# Mutational analysis of a minibinder against an anti-sigma factor

The target was an anti-sigma factor from Pseudonocardiaceae.

Target sequence: MTKPEQPDPSGDEIEVRVAADAAQLPMLRAITSAVAMRQDHNLDSIADLKMAVDEACSMLVLRAIAGSILTVRYTPKNEIKVVATALSDTDDWPDTGAFSWHVLTTLTDSLDAGVSQAPADPGGHLLWIEVTKRNAAGGE

Starting binder sequence: MSEYIREALEFLSKHFDGDEEVIRLIAEELRRIEAGEDDNVILEIIHRSKEGPEPIIEASPAELRRR

Here is the predicted structure of the unmutated complex.
Amino acid sequence: MTKPEQPDPSGDEIEVRVAADAAQLPMLRAITSAVAMRQDHNLDSIADLKMAVDEACSMLVLRAIAGSILTVRYTPKNEIKVVATALSDTDDWPDTGAFSWHVLTTLTDSLDAGVSQAPADPGGHLLWIEVTKRNAAGGE
Amino acid sequence: MSEYIREALEFLSKHFDGDEEVIRLIAEELRRIEAGEDDNVILEIIHRSKEGPEPIIEASPAELRRR
């Protein structure tokens, strides 16, 4: 049943862990740009994904426990997937009425978010958000 | 500049070759971690393939204090 993996030019995942702090956003934007460039995205797609990661991480940082970790995972395939997570004291997530949420829907091809229970903290919540972006000329 | 930062910059050159902004921003963060501005500041970058995880950068105040 289980088959060995196919040849995949990028079959890699990049995981970045930083302090959950707005000071880290410029570095995350730069890493996002590098990932999208290596997948040969055009300039518009790169810009959209950078803004999407910036908005998603900003929403998480606002809710993250001080001193905690923001984790961003990139799966760089034809459609780049980005999953960001943060530990929070609130389970009021996602805020689909927020301006940032609407920005994310405009910039990305898919958007999903949710809450999981933090494994080592019964009062903590693991907030996650997932976006995807295809490399598409013009209209996307 | 500590030995750890030099090793981290070498890894960056291998994985982000030609992307000088990425390298500059990561180097700035490594310097903040080394300076001990906040004990909770970390930077880890991990390449994960089908063969398992491979750390590219692992920086934390605990690791830097051992040096």

All structures and outcomes described here were computed rather than measured, and real binding may differ.

1. The first variant carried Ile26Leu in the second helix of the starting binder, which had no reliable pose from which to read contacts. Predicted affinity stood about level with that of the start. The variant could not be placed reliably either, and Ile26 was retained.

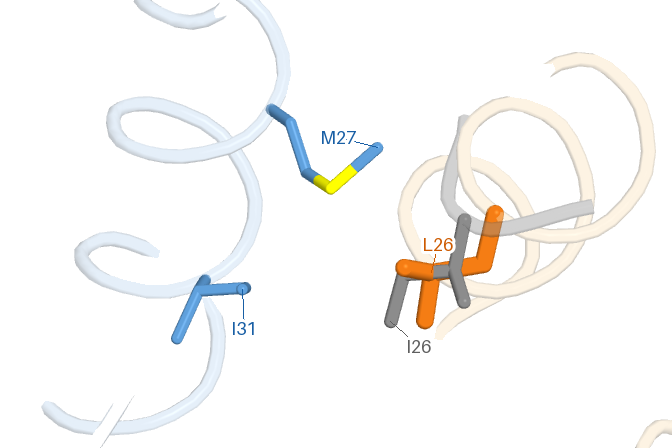
Ile26Leu with target Met27 and Ile31, showing the old side chain in gray, the new one in orange and target residues in blue. Dashes in these pictures mark polar contacts in a single prediction; only those that persist from model to model count as bonds in the text.

2. Val22Met lengthened another side chain of the second helix, whose contacts were likewise undefined. The predicted outlook for binding was poorer than for the start. With the pose still uncertain, no contact could explain the decline, and Val22 stayed.

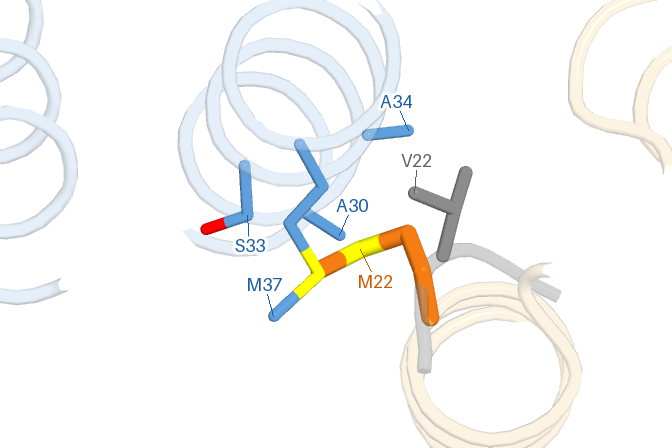
Val22Met with target Ala30, Ser33, Ala34 and Met37, the old binder superimposed on the new pose.

3. His15Leu replaced a first-helix histidine that also had no assignable partner. The prediction was a large improvement on the start. The binder now adopted a well-defined pose, with the backbone of Leu15 hydrogen-bonded to target Arg38. Because that bond does not require leucine, the benefit probably came from a nonpolar side chain better suiting the surface near target Ile14. This became the best design so far.

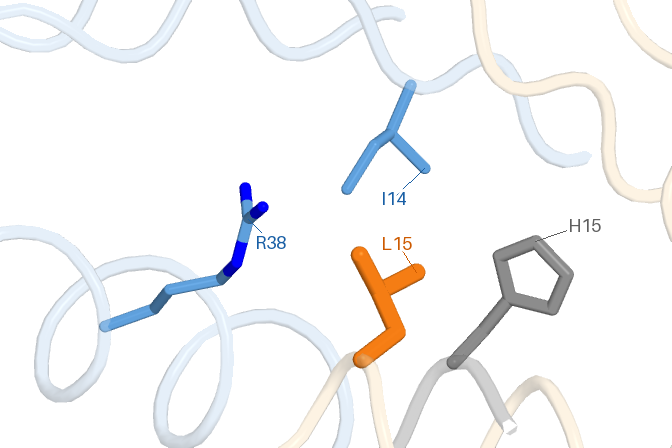
His15Leu with target Ile14 and Arg38.

4. Asn40Tyr/Glu44Trp/His47Asn altered the binder's strand and the preceding loop. Asn40 had grazed target Ala19, while His47 had hydrogen-bonded to target Asp12 and rested against Ile14. Glu44 had held target Arg17 through a backbone hydrogen bond, packing and a salt bridge. With these mutations, predicted affinity fell sharply from the best design so far. No dependable pose remained, perhaps because polar contacts along the strand were removed, and the set was dropped.

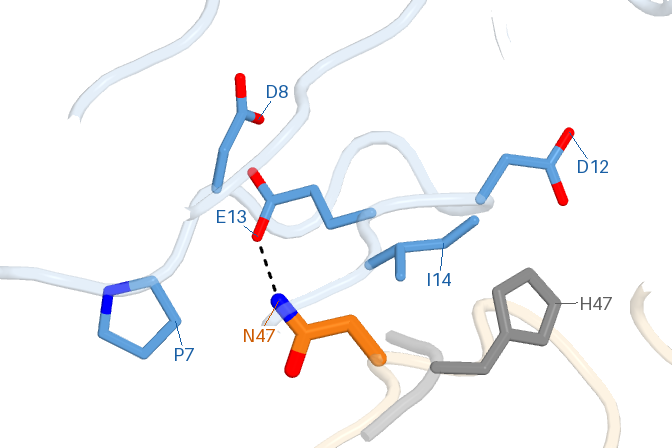
His47Asn with target Pro7, Asp8, Asp12, Glu13 and Ile14.

5. Arg31Glu reversed a charge on the second helix, at a position with no lasting target contact. The variant was predicted to bind far worse than the best design so far. Its placement became uncertain, a result the contacts did not explain, and it was set aside.

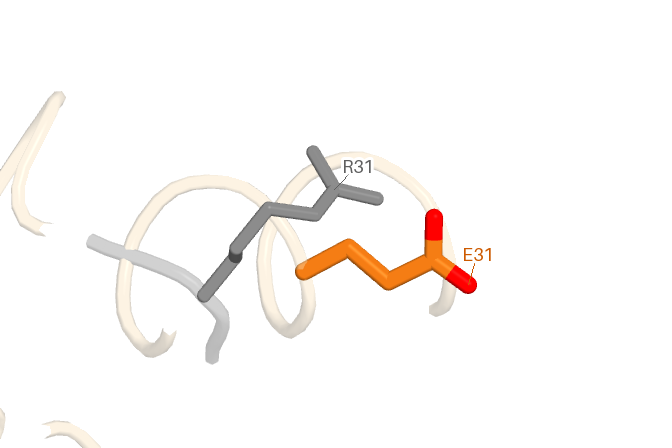
Arg31Glu, with no target residue near enough to draw.

6. Glu29Arg/Glu44Arg/Lys50Leu changed three charged residues. Glu29, on the second helix, had hydrogen-bonded to target Gln24 and lain against Met27, and Glu44 had paired with target Arg17. Lys50, just beyond the strand, had touched target Ser10 and shared a backbone hydrogen bond with Gly11. The result was a large predicted loss of affinity. The pose was no longer defined, and the set was rejected. Repulsion between the new Arg44 and target Arg17 was a plausible cause, though not tested alone.

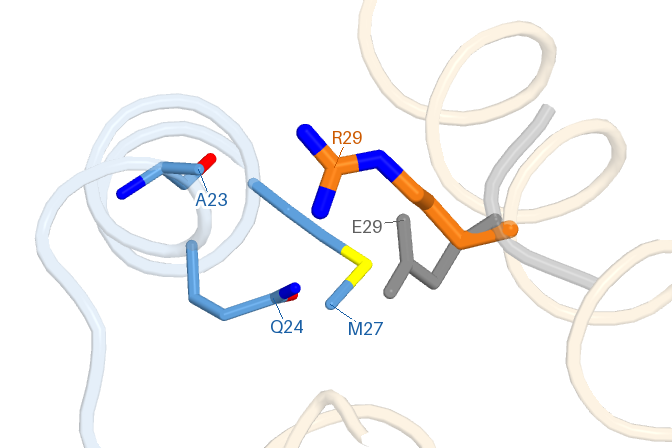
Glu29Arg with target Ala23, Gln24 and Met27, the variant superimposed on the earlier design's pose.

7. Phe16Tyr/Glu44Arg/Arg48Glu involved the first helix and the strand. Phe16 had leaned on target Ala34, and Glu44 had engaged target Arg17. Arg48 had made backbone hydrogen bonds with target Asp12 and Glu13, packing against the latter while lying near the like charge of target Arg73. Modelled affinity stood far below that of the best design so far. No clear pose emerged, and the set was discarded. Any relief near target Arg73 may have been outweighed by new repulsions with target Arg17 and Glu13, or by a hydroxyl at a nonpolar contact.

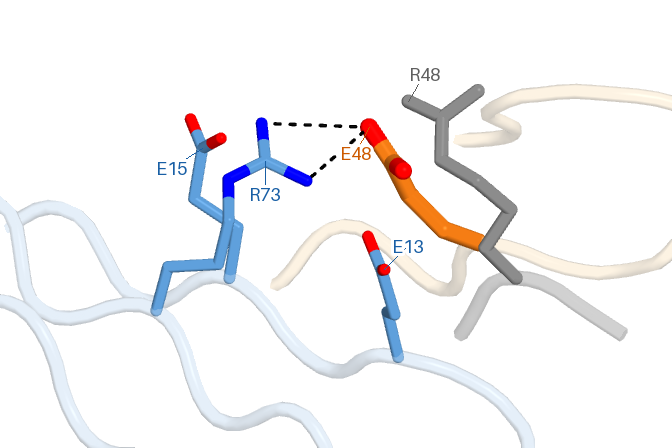
Arg48Glu with target Glu13, Glu15 and Arg73.

8. Val41Ala trimmed a loop residue that had only brushed target Gln24. The predicted outlook was better than for the best design so far. Ala41 made no persistent contact, but binder Leu15 now packed against target Ile14. Binder Arg48 was no longer close to target Arg73, and binder Ile42 lost its contact with target Arg17. The smaller residue may have let the binder settle more favorably, and it was carried forward with His15Leu.

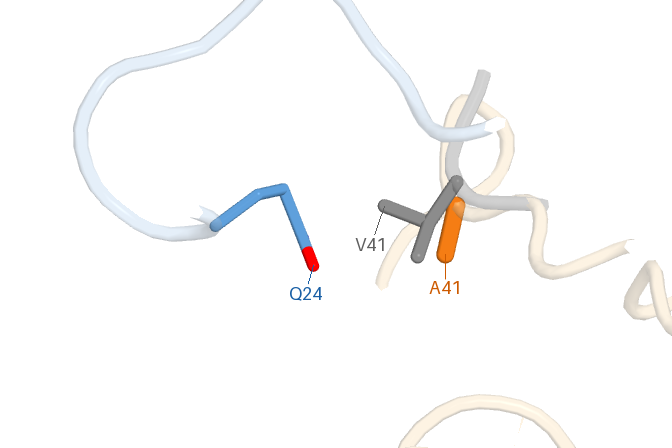
Val41Ala with target Gln24.

9. Ile26Lys replaced a side chain that had nestled against target Met27 and Ile31. The prediction was a severe regression from the best design so far. The binder lost its defined pose, probably because burying a charge against these nonpolar residues is costly. Ile26 was kept.

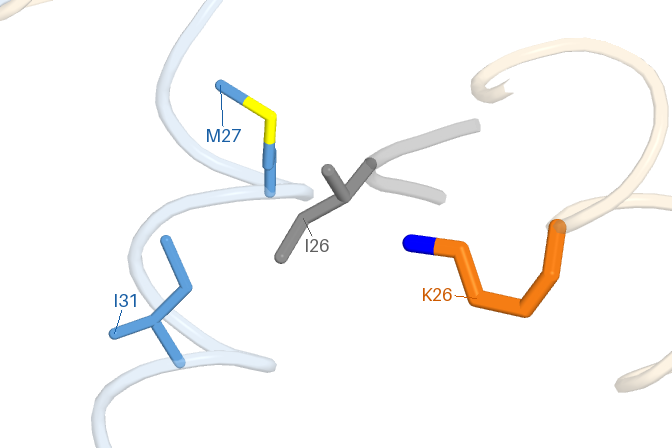
Ile26Lys with target Met27 and Ile31, the variant superimposed on the earlier design's pose.

10. Leu15Phe enlarged the residue that had touched target Ile14 and bonded through its backbone to target Arg38. With phenylalanine in place, expected affinity held about steady. Phe15 preserved both interactions and added packing against target Arg38, while binder Phe16 reached target Val35. Leucine apparently already supplied enough nonpolar surface, and it was retained.

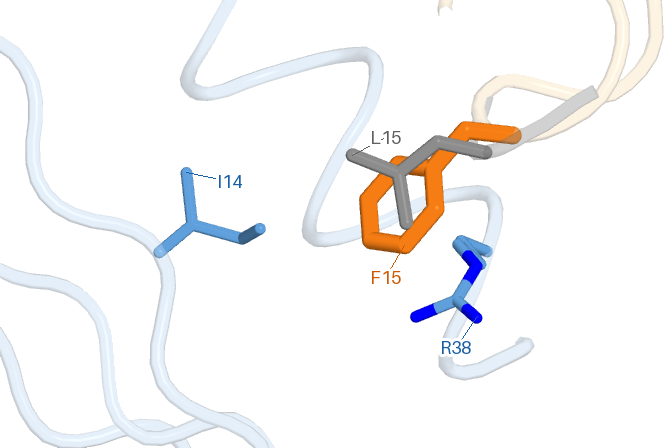
Leu15Phe with target Ile14 and Arg38.

11. Val22Phe/Leu43Gly/Glu44Leu altered the second helix and the strand. Val22 had fitted against target Ala30, Ile31 and Ala34, Leu43 against target Met27, and Glu44 against target Arg17. The variant was predicted to bind much worse than the best design so far. It lacked a reliable pose and was abandoned. Crowding by phenylalanine, a strand loosened by glycine and the missing salt bridge could each have contributed.

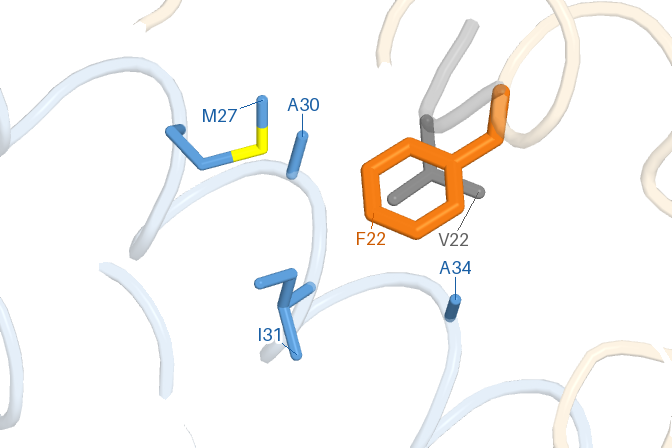
Val22Phe with target Met27, Ala30, Ile31 and Ala34.

12. Phe11Arg/Arg31Glu/Asp39Glu changed residues in the first helix, second helix and a loop, none in sustained contact with the target. The result was a predicted gain over the best design so far. The new residues made no lasting contacts either, although binder Ile45 now packed against target Val16. The effect was presumably indirect and could not be assigned to one mutation. Arg31Glu had fared badly alone in variant 5, suggesting that its effect depended on the surrounding sequence. All three were carried forward.

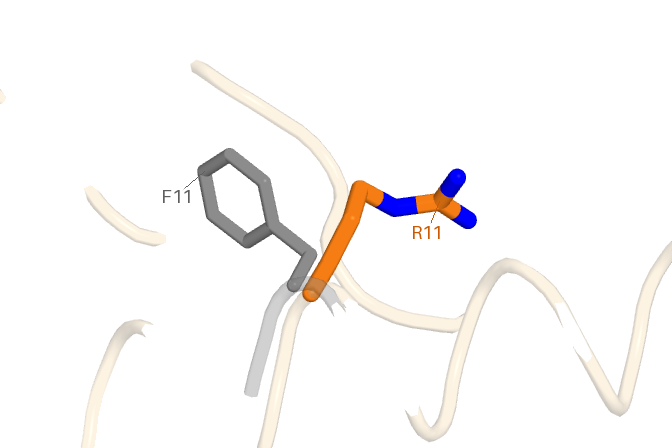
Phe11Arg, with no target residue near enough to draw.

13. Ile26Leu was tested again in this background, where Ile26 contacted target Met27 and Ile31. Computed affinity stood roughly level with that of the best design so far. Leu26 kept only the Met27 contact, while binder Phe16 exchanged target Ile14 for Ile31, possibly compensating. The mutation was not adopted.

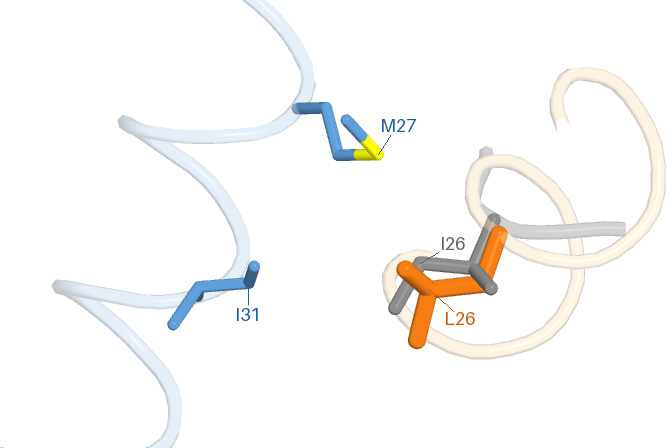
Ile26Leu with target Met27 and Ile31.

14. Ser13Arg placed a long, charged side chain at a first-helix position with no regular target partner. The predicted outlook for binding was about neutral. Arg13 found no partner either, which probably explained the tolerance, although binder Ser49 gained a backbone hydrogen bond with target Gly11. The best design so far was unchanged.

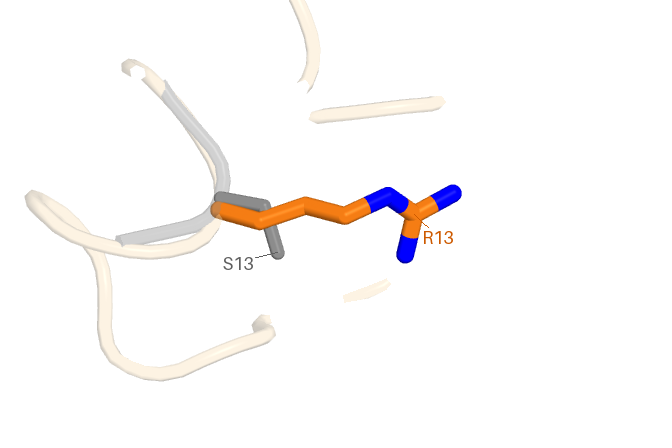
Ser13Arg, with no target residue near enough to draw.

15. Val22Phe/Asn40Phe/Lys50His introduced three rings. Val22 had sat against target Ala30, Ile31 and Ala34, Asn40 had skimmed target Ala19 and Gly67, and Lys50 had shared a backbone hydrogen bond with target Gly11. The prediction was a large step back from the best design so far. No trustworthy pose was found, and the set was dropped. As in variant 11, phenylalanine may have been too bulky for position 22, but the other mutations prevented a firm conclusion.

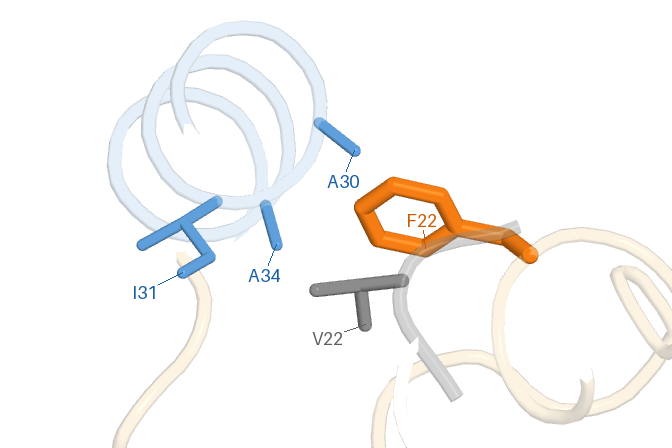
Val22Phe with target Ala30, Ile31 and Ala34, the variant superimposed on the earlier design's pose.

16. Ile26Tyr/Glu44Phe/Ser49Tyr put aromatic residues on the second helix and the strand. Ile26 had covered target Met27 and Ile31, Glu44 had paired with target Arg17, and Ser49 had lightly touched target Gly11. With these mutations, predicted affinity fell steeply from the best design so far. The pose became uncertain, plausibly through crowding at position 26 or loss of the salt bridge, and none was kept.

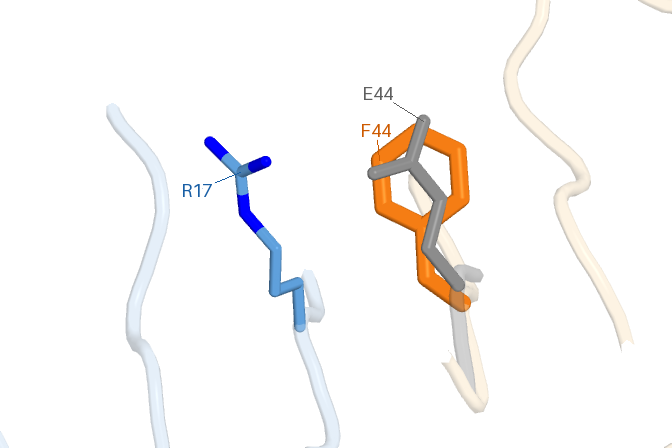
Glu44Phe with target Arg17.

The best design overall was variant 12, carrying Phe11Arg/His15Leu/Arg31Glu/Asp39Glu/Val41Ala. It had a confidently modelled interface and was predicted to bind far better than the start.

Final binder sequence: MSEYIREALERLSKLFDGDEEVIRLIAEELERIEAGEDENAILEIIHRSKEGPEPIIEASPAELRRR

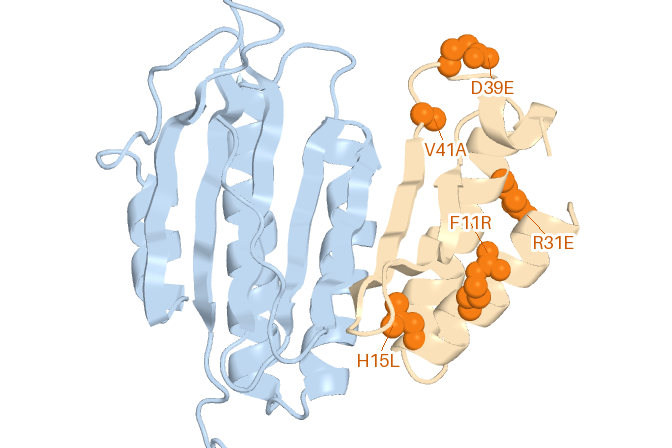
The final complex, with the target in pale blue, the binder in pale orange and side chains that differ from the start as orange spheres.

Against this target, the predictions favored a binder that combined nonpolar packing with strand pairing. Binder Phe16, Val22, Leu25, Ile26 and Leu43 covered the helical surface formed by target Met27, Ala30, Ile31, Ala34 and Val35, with binder Glu29 hydrogen-bonding to target Gln24 alongside. Position 15, beside target Ile14 and Arg38, favored a hydrophobic residue, with leucine and phenylalanine serving about equally. Position 26 accepted isoleucine or leucine, and position 22 did best with the compact valine.

Along the strand, binder Glu44, Ile46 and Arg48 paired backbones with target Arg17, Glu15 and Glu13, and binder Lys50 extended the pairing to target Gly11. The favored design matched charges here, with acidic Glu44 opposite target Arg17 and basic Arg48 opposite the two target glutamates, while binder Ile42 and Ile45 added nonpolar packing. The predictions argued against lysine at position 26 and larger residues at position 22. They also disfavored every variant that replaced Glu44, although it was never changed alone. Positions with little or no target contact, such as 31 and 41, still influenced predicted binding and had to be judged within the full sequence.